# Designing an antibody against an ASCH domain-containing protein

The target is an ASCH domain-containing protein from Clostridia.

Target sequence (its residues carry no prefix below): MKAITLYEPWATLVAMGEKKIETRSWATSYRGPLAIHAAASMPKWVRELCPKFAKILKIKDYNGSWLYYLEHGTGPFGKVVATCDLVACLPIRTKDELNEMAYADMGENWYVIDGNEYHFGDYTPGRYAWILKNIKPLPEPIPAKGMQRIWNWNNERMCKG

Starting antibody Fv (heavy chain H: and light chain L:, each numbered sequentially): VH: QVQLVQSGAEVKKPGASVKVSCKASGYTSTSNAFHWVRQAPGQRLEWMGWISARFDLEKYSQKFQGRVTITRDTSASTAYMELSSLRSEDTAVYYCAGVVGFGTPDDLDEYWGQGTLVTVSS VL: DIQMTQSPSTLSASVGDRVTITCRASQSIDNYLAWYQQKPGKAPKLLIYDASNLESGVPSRFSGSGSGTEFTLTISSLQPDDFATYYCQQMDDLPLTFGQGTKVEIK

The predicted pose of the binder on its target:
């Protein structure tokens, strides 16, 4: 199965169904099953963002939240947390910062990005929106060594379907 | 290609302030974070602080807190570092570094400006 | 602040030599360590992130290892382009501190 690696908290946001669009500086022609892998490390500047994500999610008790535990080093680091389907890769054309919206090119129509999704990606024009569907969190995250870009994840239990 | 272009060298008197600019070219206004790092002659690199306008986050090294201000002008794709109450020991090359991308290990590109020499001469 | 100590401060080597540079942190930083190369008059260039991950475009003769408090940068076969100063930087806690540097010189 193909996989991509995200830092926490973005990997867990996908697993929770809060994040349904991955943004990248590069396009892909790949479509189909995709594993979501949480990076083994979390840079300090990313850890400093955990309280901001809690505000976006309207979490009332931060110290009891999964984001607090991530900030303090507890989470599914270095593990596959979900599977999904990569169904589209759309170029991002415009961003409306005042209204917190972005627009990706579907050809005949716009794919509109708004709400919390806008805050969970970089929608700078010229980047790409990778549309994820059928997101299924794993009951138990599975350890795996991540690689850059799209990589091959060989899980004997999962490879057969 | 992303490039960071810094303002030119400056000579300042003790007690003055300096404001160094860092303009991004080859992308739009949103780098996720800008860092400022300085290097005095023959000395190690020294982190000064960072800013992310997207997340309304700024942090400074306590060594410089009260003297350093890091700001952005997103309409001009430019970050600024202002250091006040200059002393001779502030003579250094000042670098900006930008982290471009979002939330993924292989999409976070790090780009450095060419450096700006600031000389504090009594 | 987390103190980063590099060893050696200066190293003389010939083209083709295997070069090893070490970096020690004053407390555990897990794998949150970067290695930079800097040439005179130039900005630092990132070589290794997360202790062992090679940055895109960096030659495969560079490698990093270690975790916790002890880290190593290795150049398997030194090339003329590798004569420079090398810095480690911890990325675990603010302020993001650097080592004092290791200058690799022509013997």
């Amino acid at each position: 199965m193909k996989a991509i690696t995200l830092y926490e908290p973005w990997a867990t946001l996908v697993a929770m169904g809060e994040k349904k669009i991955e943004t990248r500086s590069w396009a892909t022609s790949y479509r189909g099953p995709l594993a979501i892998h949480a990076a083994a490390s979390m840079p300090k500047w990313v850890r400093e963002l955990c309280p901001k994500f809690a505000k976006i999610l309207k979490i009332k008790d931060y110290n009891g939240s999964w984001l607090y535990y991530l900030e303090h080093g507890t989470g599914p680091f270095g593990k596959v947390v979900a599977t999904c389907d990569l169904v589209a890769c759309l170029p991002i054309r415009t961003k409306d910062e005042l209204n917190e919206m972005a627009y990706a090119d579907m050809g005949e129509n716009w794919y509109v990005i708004d709400g919390n999704e806008y805050h969970f990606g970089d929608y700078t024009p010229g980047r790409y929106a990778w549309i994820l569907k059928n997101i299924k969190p794993l009951p138990e995250p599975i350890p795996a060594k991540g690689m850059q870009r799209i990589w091959n994840w060989n899980n004997e239990r999962m490879c057969k379907g | 290609q992303v490039q960071l272009v810094q303002s030119g060298a400056e000579v300042k008197k003790p007690g003055a302030s300096v404001k160094v600019s860092c303009k991004a070219s080859g992308y739009t206004s949103t780098s996720n974070a800008f860092h400022w790092v300085r290097q005095a002659p023959g000395q190690r690199l020294e982190w000064m602080g960072w800013i992310s306008a997207r997340f309304d986050l700024e942090k400074y090294s306590q060594k410089f807190q009260g003297r350093v201000t890091i700001t952005r002008d997103t309409s001009a794709s430019t970050a600024y570092m202002e250091l006040s109450s200059l002393r001779s020991e502030d003579t250094a090359v000042y670098y900006c570094a930008g982290v471009v991308g979002f939330g993924t290990p292989d999409d976070l590109d790090e780009y450095w400006g060419q450096g700006t020499l600031v000389t504090v001469s009594s | 602040d987390i103190q980063m100590t590099q060893s050696p401060s200066t190293l003389s080597a010939s083209v083709g030599d295997r070069v090893t540079i070490t970096c020690r942190a004053s407390q555990s930083i897990d794998n949150y360590l970067a290695w930079y190369q800097q040439k005179p008059g130039k900005a630092p260039k990132l070589l290794i992130y997360d202790a062992s991950n090679l940055e895109s475009g960096v030659p495969s003769r560079f490698s990093g290892s270690g975790s916790g408090t002890e880290f190593t940068l290795t150049i398997s076969s030194l090339q003329p382009d590798d004569f420079a100063t090398y810095y480690c930087q911890q990325m675990d806690d603010l302020p993001l501190t650097f080592g004092q540097g290791t200058k690799v010189e022509i013997k």

All structures and binding effects here are computed predictions, not measurements.

## Trial 1: H:W50R

What happens when arginine replaces this CDR-H2 tryptophan?

Prediction: The mutation is predicted to weaken binding greatly. H:Trp50 rests against the target's Trp45, and a flexible, charged side chain is probably a poor substitute for its broad ring. The variant has no reliable pose, so its contacts are unknown.

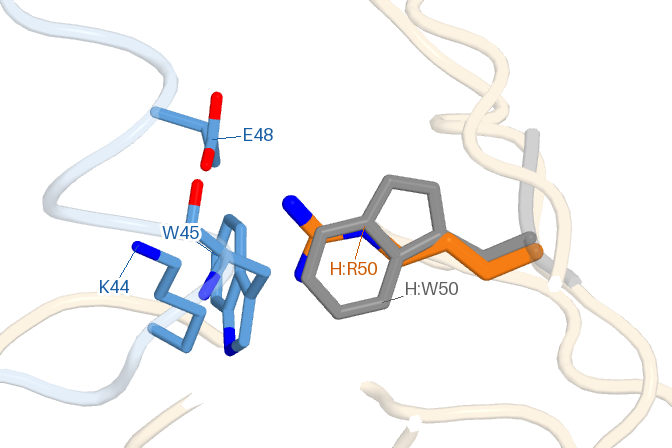
H:W50R overlaid on the earlier pose near Lys44, Trp45 and Glu48, with the old side chain gray, the new one orange and target residues blue. These views use one predicted model apiece and draw its polar contacts as dashes; the text goes by what most predictions agree on, which may be fewer bonds.

## Trial 2: H:F55S and L:D92E

How does a smaller residue in CDR-H2 combine with a longer acid in CDR-L3?

Prediction: Together they are predicted to weaken binding sharply. H:Phe55 lies against Leu49, while L:Asp92 forms a salt bridge and a hydrogen bond with Arg47. Serine offers little nonpolar surface and glutamate moves the charge outward, but no dependable pose emerges, and either could be responsible.

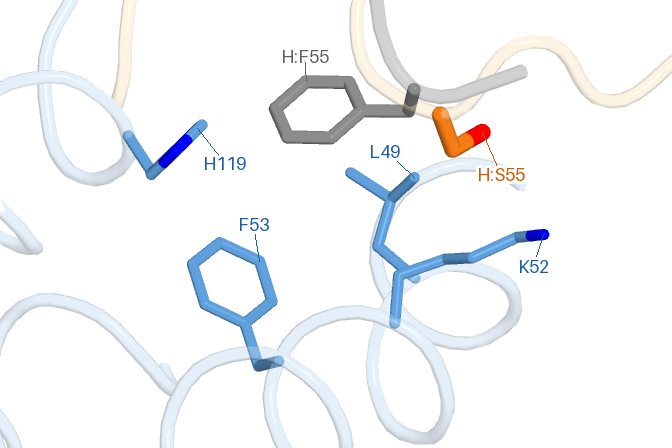
H:F55S overlaid on the earlier pose near Leu49, Lys52 and Phe53.

## Trial 3: H:L57N

Does it matter if this CDR-H2 leucine turns polar?

Prediction: Asparagine is predicted to weaken binding greatly. H:Leu57 only grazes Trp45, Glu48 and Leu49, yet the variant cannot be placed with confidence. Such light contacts hardly explain the loss, though leucine may support the neighboring aromatic residues.

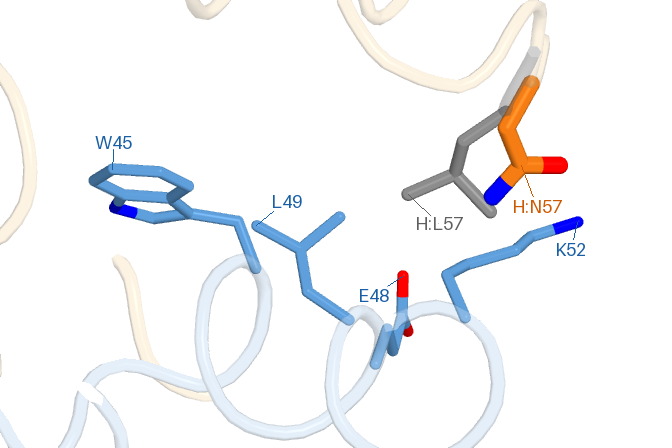
H:L57N with target Trp45, Glu48, Leu49 and Lys52.

## Trial 4: H:W50L and H:D106T

What about leucine in CDR-H2 with threonine in CDR-H3?

Prediction: The pair is predicted to weaken binding by a wide margin. It removes the ring that meets Trp45, along with an aspartate that pairs with Arg24, lies against Gln148 and Arg149, and hydrogen-bonds to the Arg149 backbone. The new pose is uncertain, and the two effects cannot be separated.

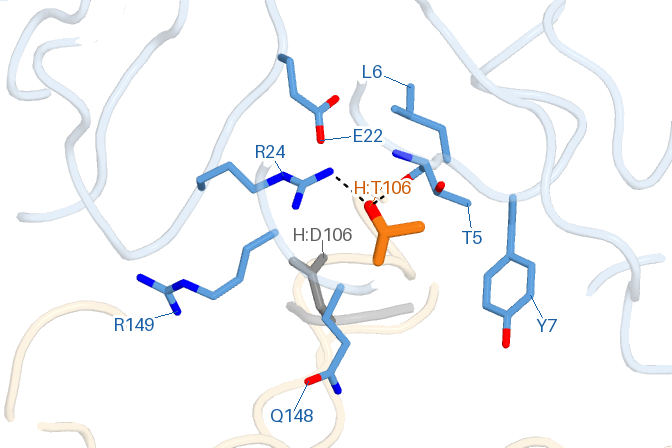
H:D106T with target Arg24, Gln148, Arg149 and nearby residues.

## Trial 5: H:P105R

How does arginine fare in place of the CDR-H3 proline?

Prediction: It is predicted to weaken binding. H:Pro105 nestles against Thr5, Leu6 and Tyr7. With no trustworthy pose for the variant, one inference is that a compact ring that stiffens the loop suits this spot better than a long, charged chain.

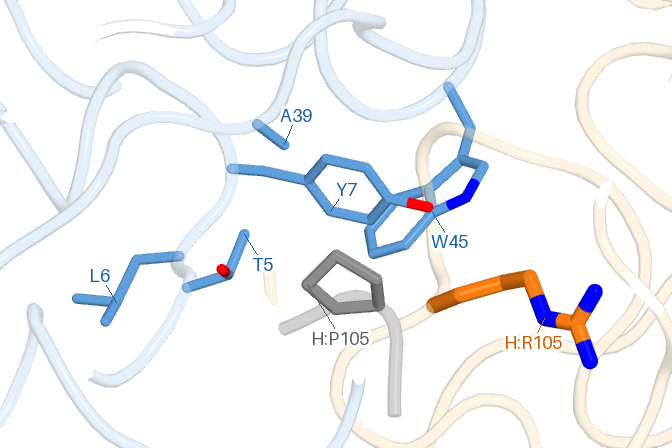
H:P105R overlaid on the earlier pose near Thr5, Leu6 and Tyr7.

## Trial 6: H:T30Y and H:R54F

What do aromatic rings do at these CDR-H1 and CDR-H2 positions?

Prediction: The combination is predicted to weaken binding. H:Thr30 merely brushes Lys95, Glu97 and Thr124, while H:Arg54 hydrogen-bonds to the Gly121 backbone. Phenylalanine's side chain cannot make that bond, and tyrosine adds bulk, but the uncertain pose leaves the cause open.

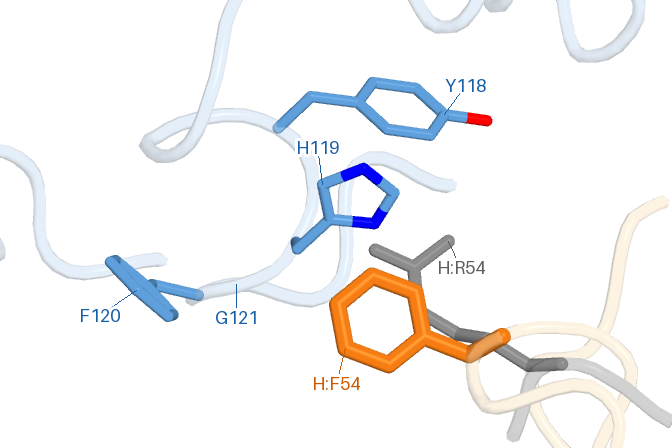
H:R54F with target Tyr118, His119, Phe120 and Gly121.

## Trial 7: H:V100T

What follows from swapping a methyl for a hydroxyl in CDR-H3?

Prediction: This mutation is predicted to strengthen binding greatly, and it becomes part of the running best. H:Val100 has no consistent target contact, whereas H:Thr100 settles against Thr124, which H:Thr28 leaves. Elsewhere, H:Thr74 reaches Glu97 and the L:Met91 backbone hydrogen-bonds to Trp45. Threonine keeps valine's branched shape and may better suit this polar loop, while the distant changes suggest that the whole antibody seats itself differently.

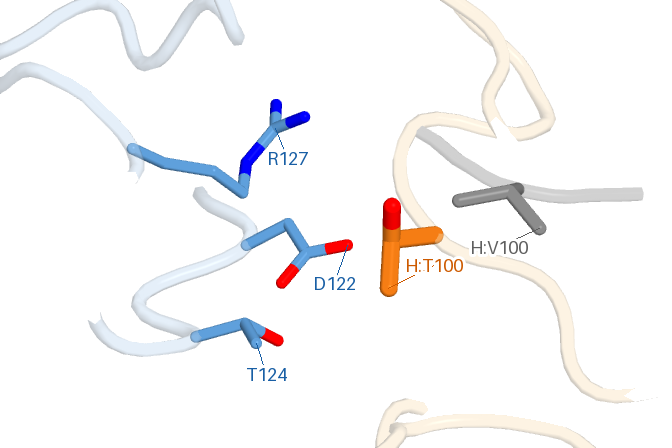
H:V100T with target Asp122, Thr124 and Arg127.

## Trial 8: H:F55R

What if this CDR-H2 phenylalanine takes on a positive charge?

Prediction: Arginine is predicted to weaken binding severely. In the running best, H:Phe55 contacts Trp10, Trp45 and Leu49, a hydrophobic patch likely to be inhospitable to a charge. The variant finds no convincing pose.

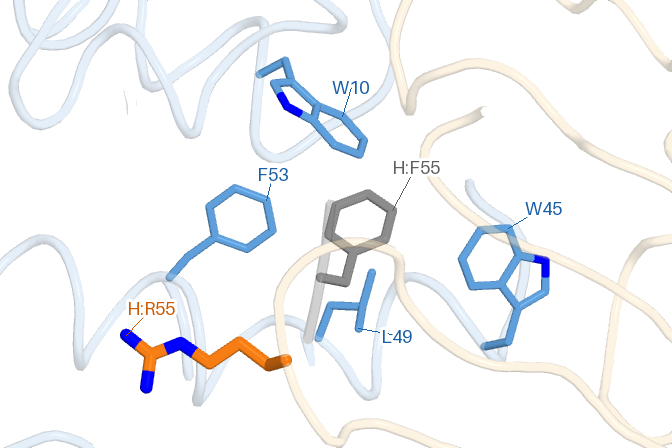
H:F55R overlaid on the earlier pose near Trp10, Trp45, Leu49 and Phe53.

## Trial 9: H:F102I and H:D107E

How do these substitutions within the same chemical classes affect CDR-H3?

Prediction: They are predicted to weaken binding greatly. H:Ile102 still touches Trp45. H:Glu107 keeps the aspartate's contacts with Arg24, Ser25 and Arg127 and adds a hydrogen bond to Trp26. The contacts do not explain the drop, though a lost flat ring or a longer acid could worsen the fit.

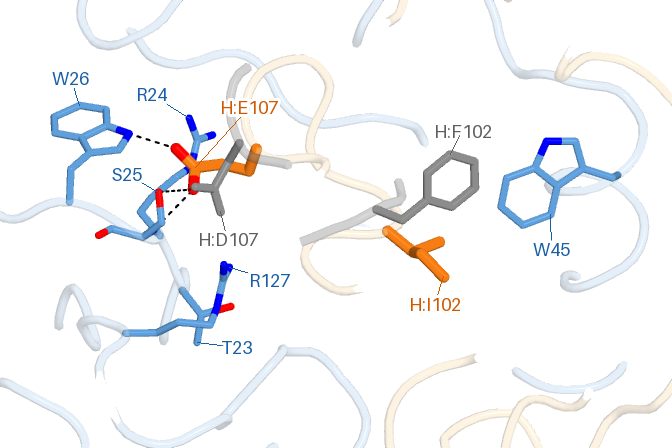
H:D107E and H:F102I with target Arg24, Ser25, Trp26, Trp45 and Arg127.

## Trial 10: L:Y32F

What does removing the hydroxyl from this CDR-L1 tyrosine do?

Prediction: The change is predicted to strengthen binding, so it joins H:V100T in the running best. L:Tyr32 lies against Tyr7, Met42 and Pro43 and hydrogen-bonds to Ser41 and Met42. L:Phe32 gives up those bonds but packs against the same residues, Ser41 included. L:Asp30 now touches Ser41 and L:Asn31 hydrogen-bonds to it. The ring appears to be what counts, with neighbors able to supply the polar contact.

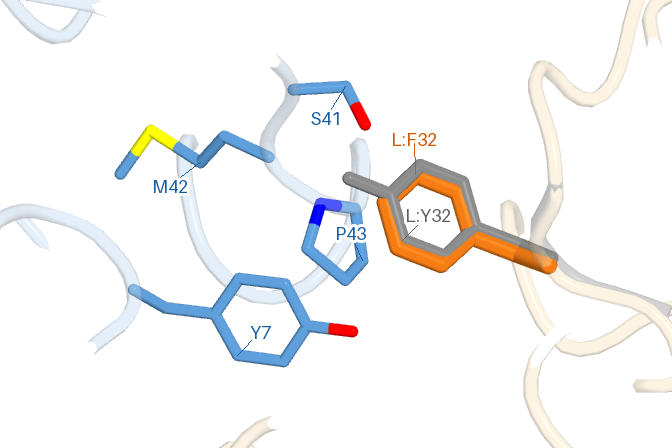
L:Y32F with target Tyr7, Ser41, Met42 and Pro43.

## Trial 11: H:G103M

What happens when this CDR-H3 glycine gains a long side chain?

Prediction: Methionine is predicted to leave binding about the same, and the running best stands. Glycine only skims Tyr7, Trp10 and Trp45, while methionine packs against these plus Pro43 and Val46. However, H:Arg54 loses its bond to Gly121, L:Asn53 leaves Gln148, and the Lys44 salt bridge passes from L:Asp93 to L:Asp92. Gains and losses may cancel.

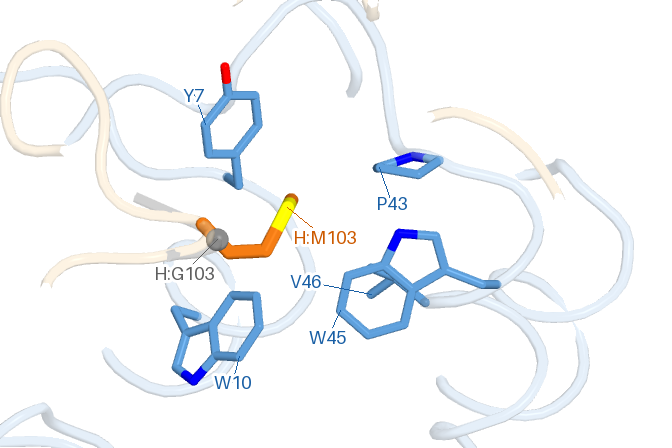
H:G103M with target Tyr7, Trp10, Pro43, Trp45 and Val46.

## Trial 12: H:G103M and L:L96F

How does the same methionine behave alongside a phenylalanine in CDR-L3?

Prediction: The pair is predicted to strengthen binding, and both mutations enter the running best. H:Met103 occupies the same nonpolar patch, and L:Phe96 reaches Trp45, where leucine has no lasting target contact. H:Leu57 gains Leu49 and L:Ser28 bonds to Lys44, although H:Asp106 loses its salt bridge to Arg24.

Since methionine alone changes little, the added ring probably makes the difference by further enclosing Trp45. Whether it needs the methionine is untested.

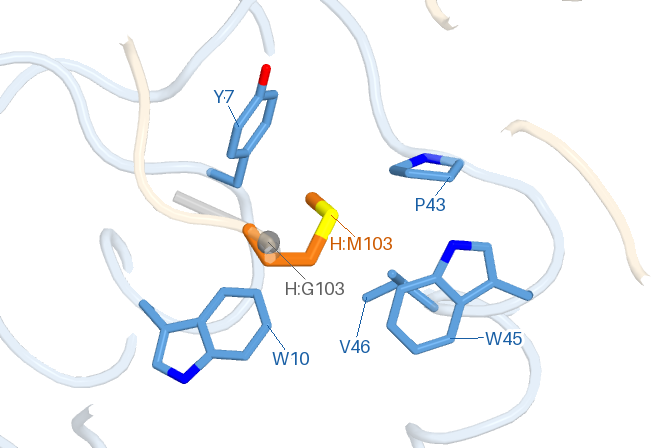
H:G103M with target Tyr7, Trp10, Pro43, Trp45 and Val46.

## Trial 13: L:F32V

What if this CDR-L1 position stays hydrophobic but shrinks?

Prediction: Valine is predicted to weaken binding substantially. It keeps Pro43 but loses the ring's contacts with Tyr7, Ser41 and Met42, and H:Met103 slips away from Val46. Taken with the tyrosine result, this suggests that the site needs an aromatic ring's reach as well as nonpolar character.

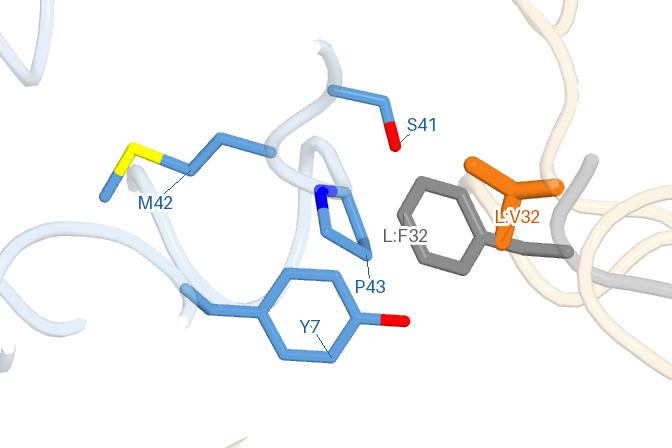
L:F32V with target Tyr7, Ser41, Met42 and Pro43.

## Trial 14: H:R54L and H:L57F

How does a more hydrophobic CDR-H2 fare?

Prediction: These mutations are predicted to weaken binding. H:Arg54 lies against Gly121 and Asp122, but leucine contacts Leu49 instead, which H:Phe57 also touches, as H:Leu57 does. Meanwhile H:Phe55 trades Trp10, Trp45 and Leu49 for Lys52, Phe53 and Ile56. Displacing that ring is a plausible cause, though neither mutation is tested alone.

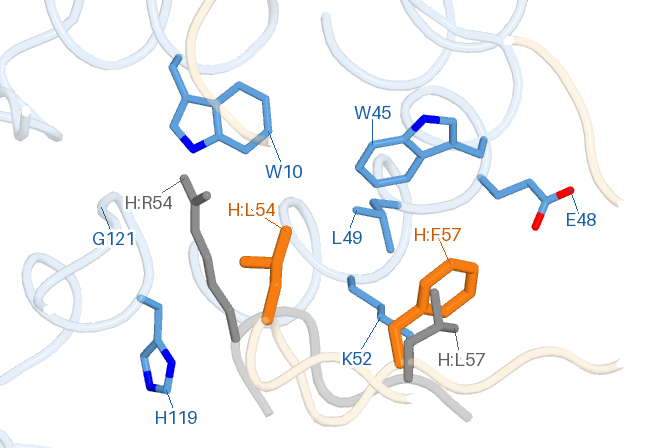
H:R54L and H:L57F with target Trp10, Trp45, Leu49, Lys52 and Gly121.

## Trial 15: H:G101T and L:D92S

What do small hydroxyl-bearing residues do in CDR-H3 and CDR-L3?

Prediction: Combined, they are predicted to weaken binding greatly. The H:Gly101 backbone hydrogen-bonds to Asp122, which threonine scarcely reaches. L:Ser92 preserves the backbone-to-backbone bonds with Lys44 and Trp45 but loses the aspartate's salt bridge and packing with Lys44. Either loss could matter, and a restored bridge from H:Asp106 to Arg24 does not appear to compensate.

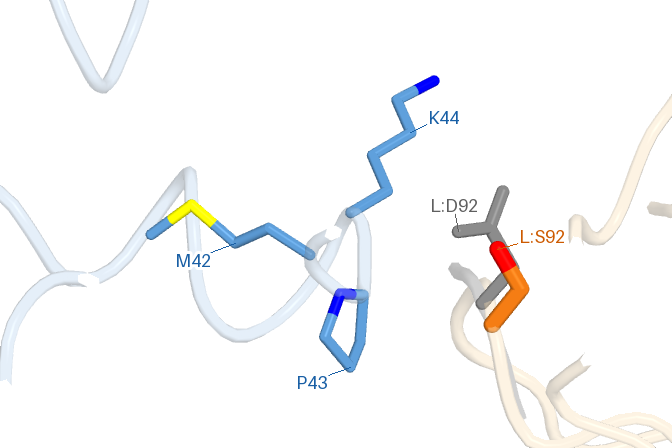
L:D92S with target Met42, Pro43 and Lys44.

## Trial 16: L:D93Y

What happens when tyrosine replaces the neighboring CDR-L3 aspartate?

Prediction: Tyrosine is predicted to weaken binding. Both residues lie against Lys44, and the swap removes a negative charge close to Glu48. Yet H:Asn32 loses its hydrogen bond to Thr124, H:Leu57 leaves Leu49, and L:Ser28 releases Lys44. These shifts may outweigh both the relieved repulsion and a new salt bridge from L:Asp30 to Lys44.

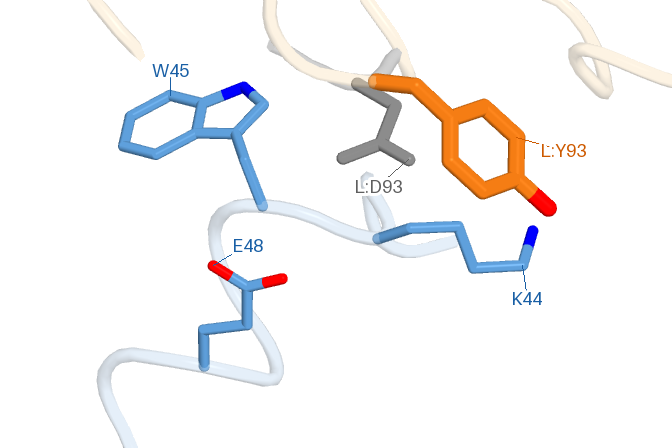
L:D93Y with target Lys44, Trp45 and Glu48.

## Trial 17: H:G101Q and H:F102I

How do glutamine and isoleucine work side by side in CDR-H3?

Prediction: The pair is predicted to weaken binding sharply. H:Gln101 hydrogen-bonds to Arg127 in place of glycine's backbone bond to Asp122, while H:Ile102 keeps contact with Trp45. Both variants that replace H:Gly101 lose the Asp122 bond and fare poorly, and both carrying H:F102I also fare poorly. That casts suspicion on each position without isolating either.

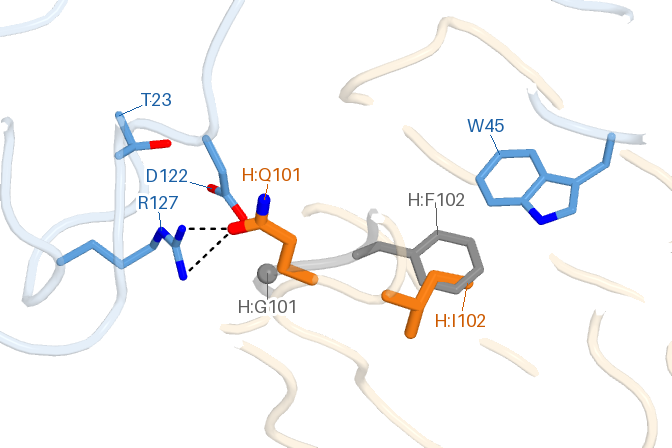
H:G101Q and H:F102I with target Trp45, Asp122 and Arg127.

## The overall best design

The best design comes from trial 12 and carries H:V100T, H:G103M, L:Y32F and L:L96F. It is predicted to bind far more strongly than the starting antibody, with a confidently modelled interface.

Final sequence: VH: QVQLVQSGAEVKKPGASVKVSCKASGYTSTSNAFHWVRQAPGQRLEWMGWISARFDLEKYSQKFQGRVTITRDTSASTAYMELSSLRSEDTAVYYCAGVTGFMTPDDLDEYWGQGTLVTVSS VL: DIQMTQSPSTLSASVGDRVTITCRASQSIDNFLAWYQQKPGKAPKLLIYDASNLESGVPSRFSGSGSGTEFTLTISSLQPDDFATYYCQQMDDLPFTFGQGTKVEIK

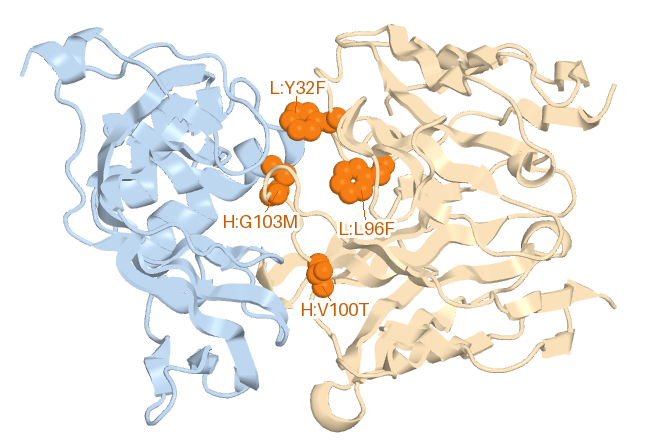
The final complex, with the target pale blue, the binder pale orange and side chains that differ from the start as orange spheres.

## What this target wants from a binder

The predictions favor a hydrophobic enclosure around the target's Trp45, built from H:Trp50, H:Phe55, H:Phe102, H:Met103, L:Leu94 and L:Phe96. H:Phe55 also covers Trp10 and Leu49, with H:Leu57 alongside. Near Tyr7, they favor a compact proline at H:105 and an aromatic ring at L:32, where phenylalanine beats tyrosine and far outperforms valine.

Around this core, the favored residues are small or polar. Threonine at H:100 meets Thr124, and glycine at H:101 bonds to Asp122 through its backbone. Aspartates at H:106, H:107 and L:92 engage the Arg149 backbone, Arg127 and Lys44, respectively. Support for that glycine and those aspartates is less direct, since each is changed only alongside another mutation.

The predictions argue against arginine at H:50, H:55 or H:105, asparagine at H:57, tyrosine at L:93, and smaller replacements for the core's rings. Extra contacts or one less repulsion do not guarantee a predicted gain, so each mutation is best judged by what it does to the whole interface.